Editing a minibinder against a MarR family transcriptional regulator

The surface that this binder covers on its target, a MarR family transcriptional regulator, centres on one face of a helix. Glutamates lie at one end of that face, threonines in the middle, and leucines and an arginine at the other end. A neighbouring patch from later in the chain completes the site. The binder is a 72-residue protein of three helices. All structures and binding outcomes here are computed, and however reasonable they look, none has been measured.

Target sequence: MNPAPILEVITARESVAGVAADELRGQISALSQQLTALETELAELATTRNTLLRLAGHTDDGQCAGTGPGNPTYQQILAVFTTAEQQLRAKDICRALGIGVTANHTEGLRAKLNRLVTRGVLTEDQPGLFALAPAPAGHADATVA

Starting binder sequence: SRLRRVRNRLDAYVIQAMIAKSKKAQIRAVRRGQRYLNRAMRKADPGDRKLQALLKKFKPVFKWMLIAIEAQ

Folding the sequences together gives this model.
């Protein structure tokens, strides 16, 4: 049998299959890049979710669920002090937290502020005026930034 | 410690954004956190593995908070 006609068919199929294989390799590469990006995004979202949940008081030992507008968590209160970097009264904290400045809110908040003073987290150098307690001297890794 | 102080500061910016009453205030808090993070990254000793890990953790946190706030 003369092989030339058969070889021509084989060569034509090799060319078509080669082009199709190259196209598929390109698609796999693009899909692999998309998958990697989604895996990175999922990891970043998990980190963000866990950080938000930790700070929303889901792990706060003194505060159960029920962080409604008028019942801030200890972590929310401490964030106000940390970012304000000044002494604050209960009403100042209510304003910063976006809860109404009412007797009920300020009295409930003051109770939490007093507990933070008792625990050594805050100081109350003047009545009703609170600030973050300084880092204790002499403790390990007590170096402050 | 430096690690503890940086962590507390980063946490505070996240909390400020979570408690803010307006989108504008939420964005401002996250942007302040990002600026602090960027400064801390420039100052951090490359060999301080725990501090480097902390800073790398918070970069996507602030990014995704902004995206979520804008989507509201």
């Amino acid at each position: 049998m003369n092989p030339a006609p058969i070889l021509e068919v084989i060569t034509a199929r090799e060319s078509v299959a080669g082009v199709a294989a190259d196209e598929l390799r390109g698609q796999i590469s693009a899909l692999s890049q998309q998958l990697t990006a989604l895996e990175t995004e999922l990891a970043e979202l998990a980190t963000t979710r866990n950080t938000l949940l930790r700070l929303a008081g889901h792990t706060d030992d003194g505060q159960c669920a029920g962080t409604g507008p008028g019942n801030p968590t200890y972590q929310q209160i401490l964030a106000v002090f940390t970012t304000a970097e000044q002494q604050l009264r209960a009403k100042d904290i209510c304003r910063a937290l976006g809860i109404g400045v009412t007797a009920n809110h300020t009295e409930g908040l003051r109770a939490k502020l007093n507990r933070l003073v008792t625990r050594g987290v805050l100081t109350e150098d003047q009545p009703g005026l609170f600030a973050l307690a300084p880092a204790p001297a002499g403790h390990a890794d007590a170096t402050v930034a | 410690s430096r690690l503890r102080r940086v962590r507390n500061r980063l946490d505070a910016y996240v909390i400020q954004a979570m408690i803010a009453k307006s989108k504008k205030a939420q964005i401002r808090a996250v942007r302040r956190g990002q600026r602090y993070l960027n400064r801390a990254m420039r100052k951090a000793d490359p060999g301080d593995r725990k501090l480097q890990a902390l800073l790398k953790k918070f970069k996507p946190v602030f990014k995704w908070m902004l995206i979520a706030i804008e989507a509201q």

At the start, the binder's third helix runs along the target from Glu41 to Leu52. Its first helix meets target Arg54 and Leu55 and extends to the patch around Ala79, Thr82 and Thr83. Each trial edits the working design, meaning the best design so far, and is judged against it.

Trial 1. P60I, in the binder's third helix, is predicted to strengthen binding. Proline and isoleucine both rest against target Glu44, while elsewhere binder Lys21 loses contact with target Gly98, and binder Val61 with target Thr47. The contacts do not explain the gain. Proline lacks the backbone NH used in helical hydrogen bonding, so its removal may steady the helix. The edit is carried forward.

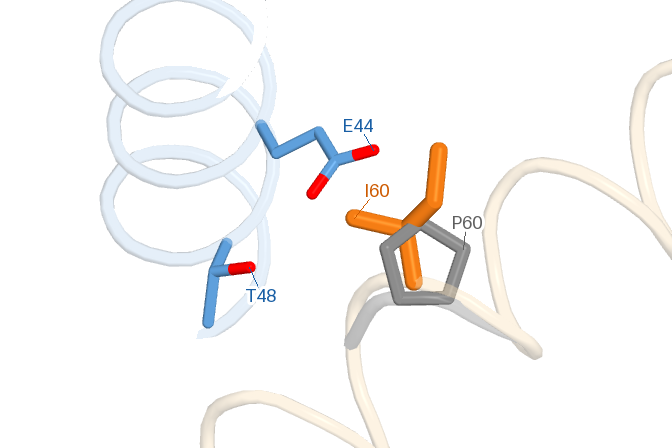
P60I beside target Glu44 and Thr48, with the old side chain in gray, the new one in orange and the target's residues in blue. Only one of the repeated predictions is pictured each time, with dashes for its possible hydrogen bonds; the text follows the consensus of the predictions, so the two can differ.

Trial 2. With R39Q, in the second helix, predicted binding is essentially unchanged. Neither arginine nor glutamine makes a lasting contact with the target, so the positive charge appears to contribute little in this pose. The working design keeps Arg39.

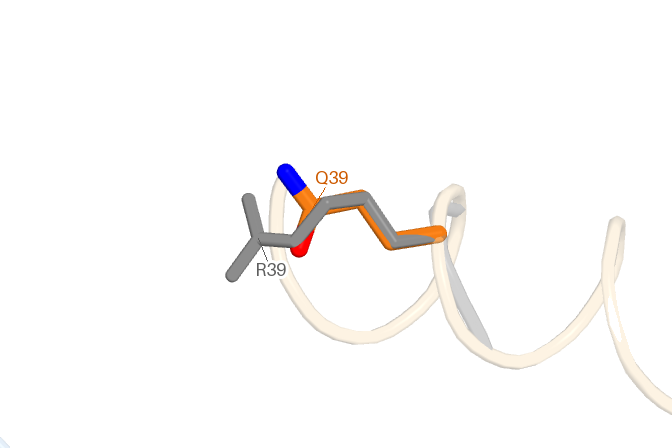
R39Q, with no target residue near enough to be drawn.

Trial 3. I60L makes the design less likely to bind, by the model. Leucine lies against target Glu44 just as isoleucine does, so the contacts offer no explanation. The two are equal in size, but isoleucine branches closer to the backbone and may fit this spot better. Since leucine is a good helix former, helix stability is probably not all that matters here. Ile60 stays.

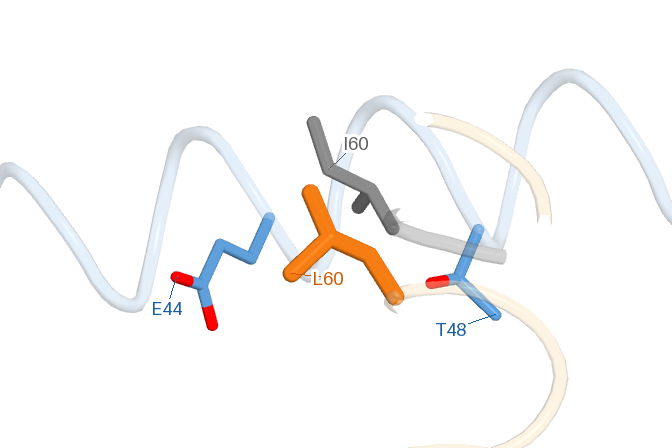
I60L with target Glu44 and Thr48.

Trial 4. R9W, in the first helix, comes out about level by the score. Binder Arg9 contacts target Thr82 and Glu85 in the starting model, but has no stable partner in the working design. Tryptophan only grazes target Val121, Leu132 and Ala137, while the binder shifts and its Gln16 meets target Thr82. The large ring probably buries too little surface to help, and the edit is dropped.

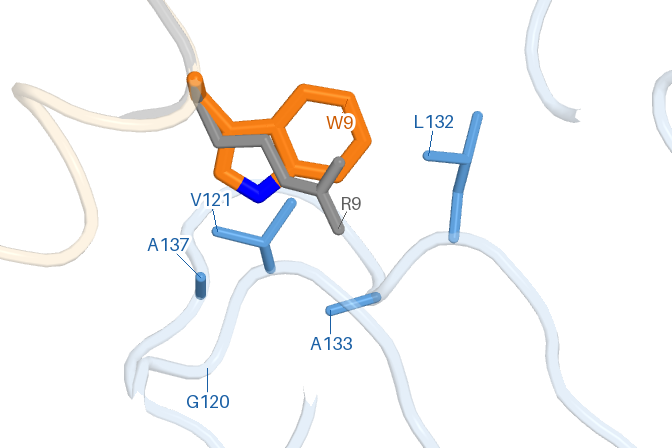
R9W among target Gly120, Val121, Leu132, Ala133 and Ala137.

Trial 5. Predicted binding is far weaker with D11T, also in the first helix. Binder Asp11 forms a salt bridge with target Arg54 and leans on Leu55, whereas the threonine variant cannot be placed reliably on the target. Threonine is uncharged, so the likely cause is the loss of the negative partner for that arginine. Asp11 is retained.

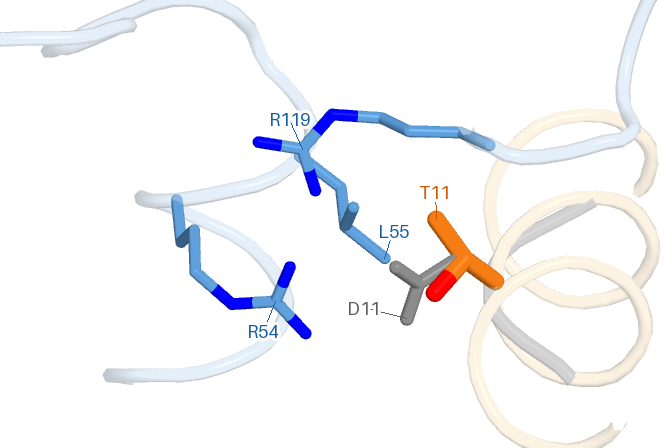
D11T overlaid on the earlier pose, with target Arg54, Leu55 and Arg119.

Trial 6. R28M leaves predicted binding about where it was. This second-helix position holds no persistent contact with the target as either arginine or methionine. A nonpolar side chain generally helps only when it has something to be buried against, and the working design stays as it is.

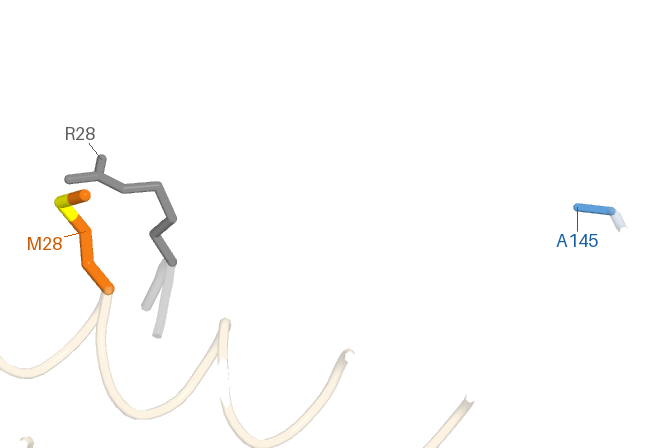
R28M with target Ala145.

Trial 7. W64M, in the third helix, is predicted to weaken binding greatly. Binder Trp64 spreads across target Glu41, Glu44, Leu45 and Thr48 and donates a hydrogen bond to Glu44. With methionine the model finds no dependable arrangement of the complex. The flexible methionine side chain offers neither the broad ring nor a hydrogen bond donor, and either loss could contribute. Trp64 remains.

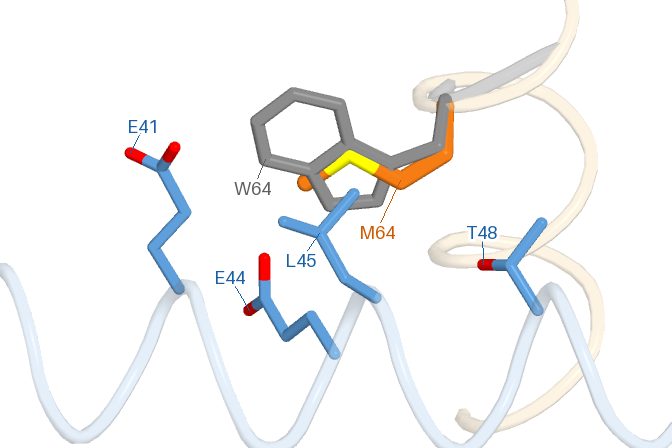
W64M overlaid on the earlier pose, with target Glu41, Glu44, Leu45 and Thr48.

Trial 8. A12G, in the first helix, is superior by the score. Binder Ala12 has no regular contact in the working design, and glycine merely brushes target Arg119 and Val121. The binder shifts, however, bringing its Asp11 against target Arg119, its Ile15 against Val121 and its Arg32 against Pro136. Glycine usually costs helix stability, but removing the methyl group may let the helix settle closer so that other residues can engage. Gly12 joins the working design.

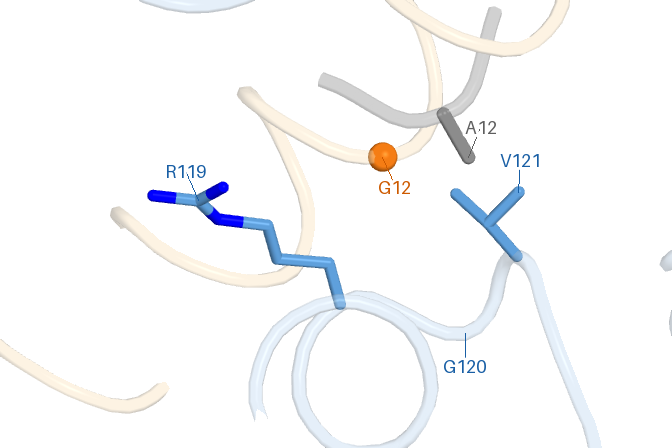
A12G facing target Arg119, Gly120 and Val121.

Trial 9. D11E makes no clear difference to predicted binding. Binder Asp11 now forms salt bridges with both Arg54 and Arg119 of the target and presses against Leu55 and Arg119, and glutamate preserves all of this. Read alongside D11T, the result suggests that negative charge matters more here than side-chain length. The working design keeps aspartate.

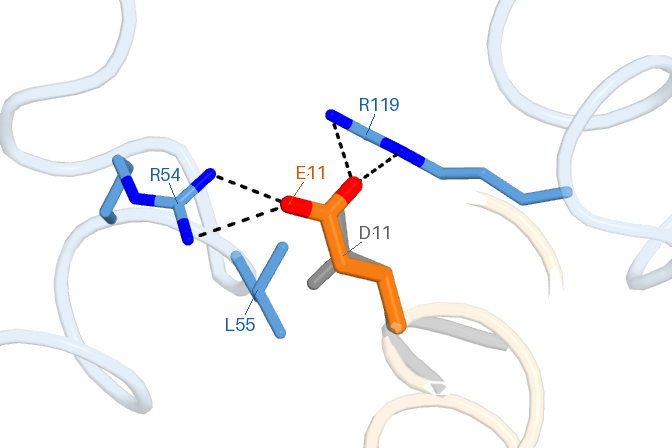
D11E with target Arg54, Leu55 and Arg119.

Trial 10. After R5I, near the start of the first helix, the design is about as likely to bind as before, by the model. Binder Arg5 only skims Ala145, the target's last residue, and isoleucine finds no consistent partner. Little seems to be lost or gained at this fringe of the interface, and the edit is not kept.

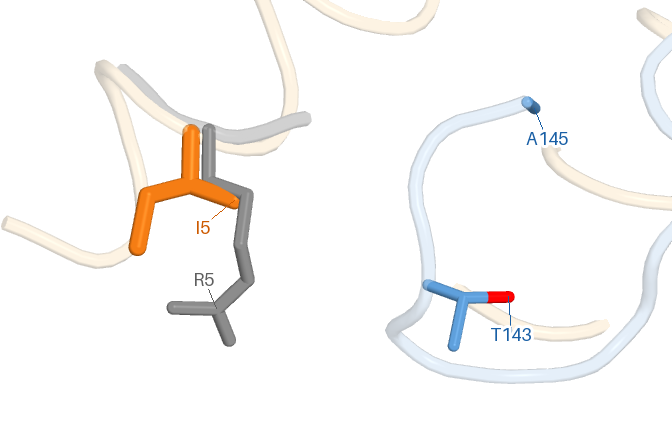
R5I near target Thr143 and Ala145.

Trial 11. Predicted binding is sharply reduced by F58H, in the third helix. Binder Phe58 sits against target Thr51, a contact that histidine does not maintain. The pose also moves: binder Asn8 and Asp11 lose their packing against target Arg119, and binder Arg32 leaves target Pro136. The smaller, more polar ring may fail to hold the binder in position, which would explain losses on the other helices. Phe58 stays.

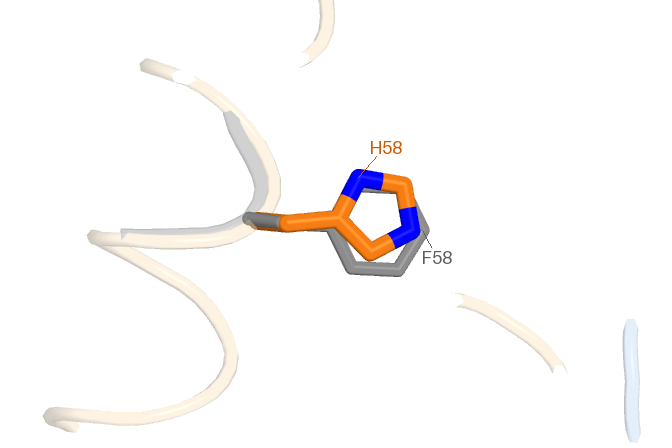
F58H, with no target residue within drawing distance.

Trial 12. R39Q, now tried on the design carrying Gly12, again leaves predicted binding much the same. Arginine still has no settled contact, and glutamine comes only faintly into touch with target Ala142 and Ala145. Such glancing encounters near the end of the target chain seem to add little, so Arg39 remains.

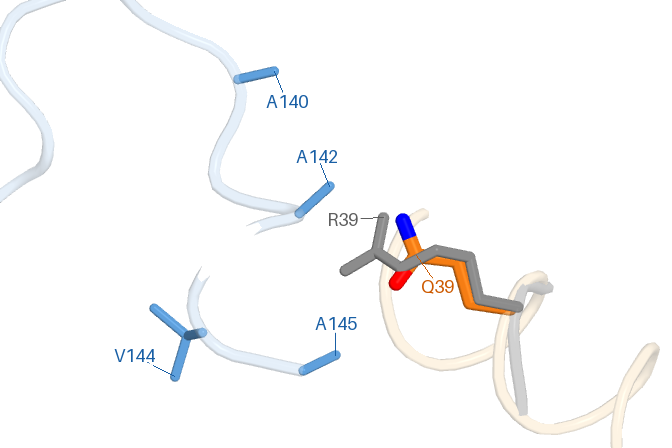
R39Q near target Ala140, Ala142, Val144 and Ala145.

Trial 13. W64N is roughly equal to the working design by the score. Asparagine gives up tryptophan's contacts with target Glu41 and Glu44, but still meets Leu45 and Thr48 and forms a hydrogen bond to Thr48. A large ring is therefore not required in the model. Tryptophan and asparagine can both donate a side-chain hydrogen bond, while methionine cannot, which may explain the contrast with W64M. Trp64 is kept.

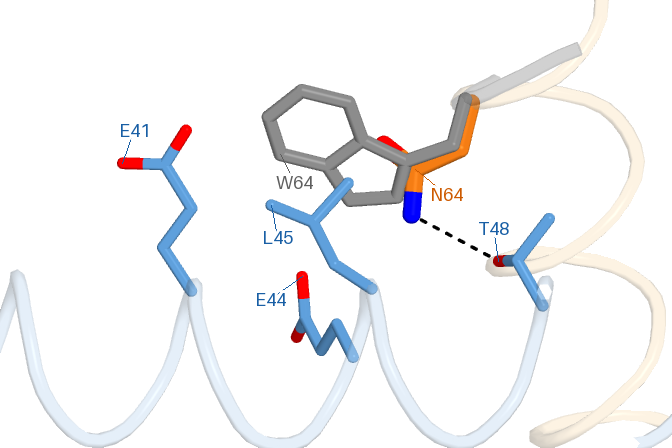
W64N with target Glu41, Glu44, Leu45 and Thr48.

Trial 14. V14R, in the first helix, makes the design far less likely to bind, by the model. Binder Val14 makes a nonpolar contact with target Leu55, and the arginine variant yields no trustworthy pose. A long, charged side chain probably suits this leucine surface poorly, and it may also be repelled by target Arg54. The edit is discarded.

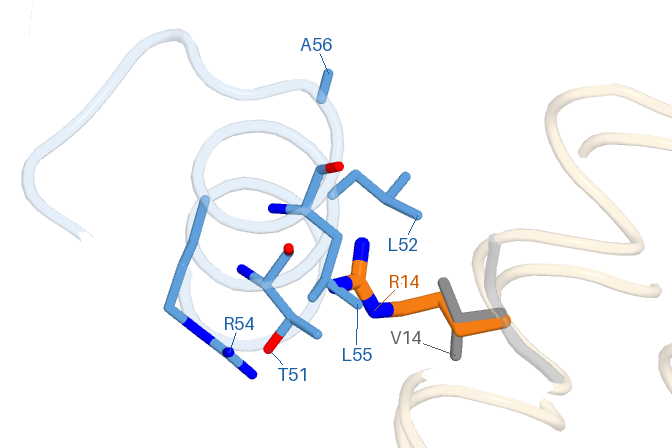
V14R overlaid on the earlier pose, with target Thr51, Leu52, Arg54, Leu55 and Ala56.

Trial 15. Predicted binding is improved by Q16H, further along the first helix. Binder Gln16 lies only lightly against target Gly120 and Val121. Histidine forms a hydrogen bond to the backbone of Gly120 and rests on target Pro136, and binder Arg32 gains a hydrogen bond to the Pro136 backbone. The rigid ring plausibly holds a polar group in place while offering a flat surface to the proline. His16 is carried forward.

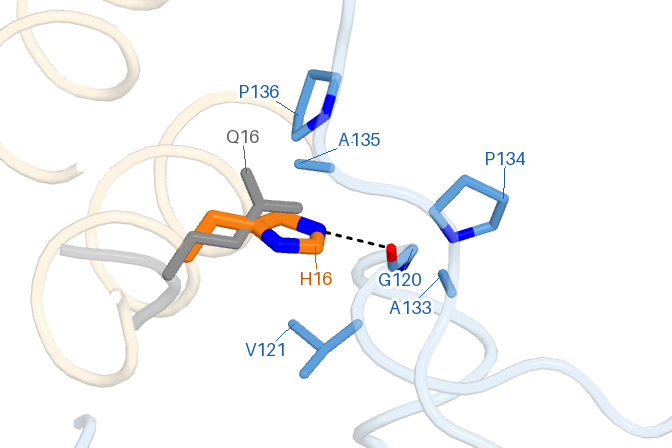
Q16H with target Gly120, Val121 and the stretch from Ala133 to Pro136.

Trial 16. G12Q is far inferior by the score. Where glycine scarcely meets target Arg119 and Val121, glutamine presses against Gly120 and Pro136. In exchange, binder His16 loses its hydrogen bond to target Gly120, binder Asn8 leaves target Thr118, and binder Asp11 no longer packs against target Arg119. The added bulk probably acts as a wedge, in keeping with the earlier preference for glycine over alanine. A residue can gain contacts while the interface as a whole suffers. Gly12 stays.

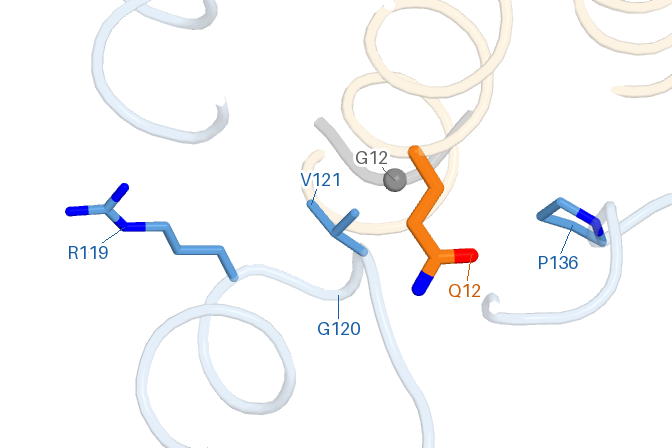
G12Q with target Arg119, Gly120, Val121 and Pro136.

Trial 17. V61N, in the third helix, is predicted neither to strengthen nor to weaken binding appreciably. Binder Val61 nestles against target Thr48 and Thr51. Asparagine forms hydrogen bonds to both and still rests on Thr51, while binder Arg39 picks up a contact with target Ala140. Threonine carries both a methyl and a hydroxyl group, so it may accept either kind of partner, with the new hydrogen bonds largely replacing ones to water. The working design keeps Val61.

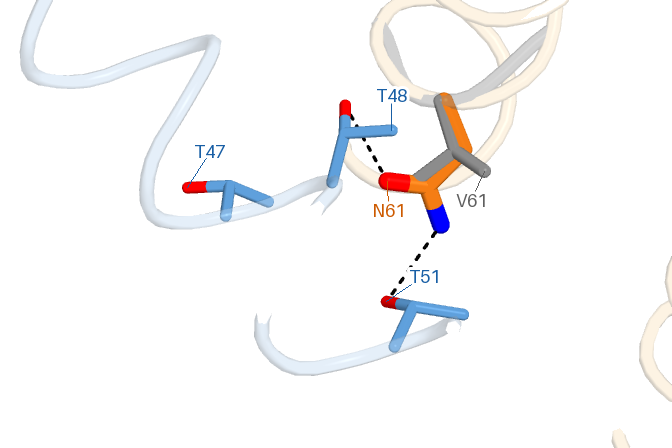
V61N with target Thr47, Thr48 and Thr51.

Trial 18. With R31K, predicted binding is effectively unchanged. This second-helix edit preserves the positive charge, and neither side chain engages the target in a sustained way, which fits the neutral result. Arg31 is retained.

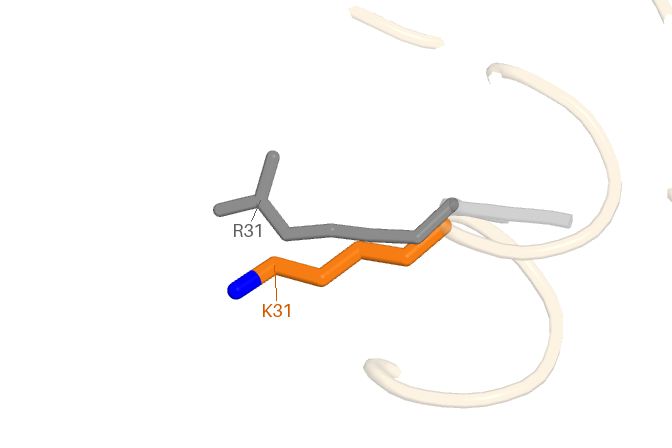
R31K, with no target residue close enough to appear.

The best design overall is the one from trial 15, which carries A12G+Q16H+P60I. Its predicted binding is far stronger than that of the start, and its interface is modelled with confidence.

Final binder sequence: SRLRRVRNRLDGYVIHAMIAKSKKAQIRAVRRGQRYLNRAMRKADPGDRKLQALLKKFKIVFKWMLIAIEAQ

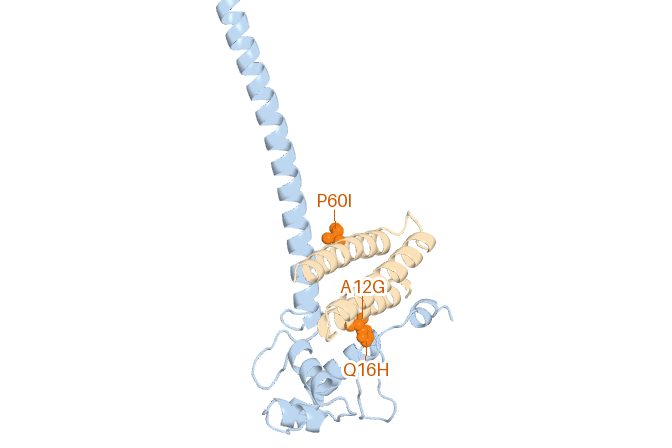
The whole final complex, with the target in pale blue, the binder in pale orange and the changed residues of A12G+Q16H+P60I as orange spheres.

On the binder's first helix, the predictions favor a negative charge at position 11, either aspartate or glutamate, to pair with target Arg54 and Arg119. They favor glycine at 12, apparently to leave room for a close approach, and histidine at 16 to reach the target's Gly120 backbone and Pro136. Binder Val14, Ile15 and Met18 give nonpolar cover to target Leu55, although of these only position 14 is tested.

On the third helix, the predictions favor phenylalanine at 58 against target Thr51, and isoleucine over proline or leucine at 60. Position 61 accepts valine or asparagine against the target's threonines. Position 64 appears to need a side chain that both packs and donates a hydrogen bond, as tryptophan and asparagine do. The second helix contributes Arg32 against target Pro136 and a salt bridge from Arg35 to target Asp141, neither tested directly, while the edits tried at binder positions 5, 9, 28, 31 and 39 make little difference.

The changes to avoid in the binder, by the model, are removing the acid at 11, adding bulk at 12, placing arginine at 14, and substituting histidine at 58 or methionine at 64.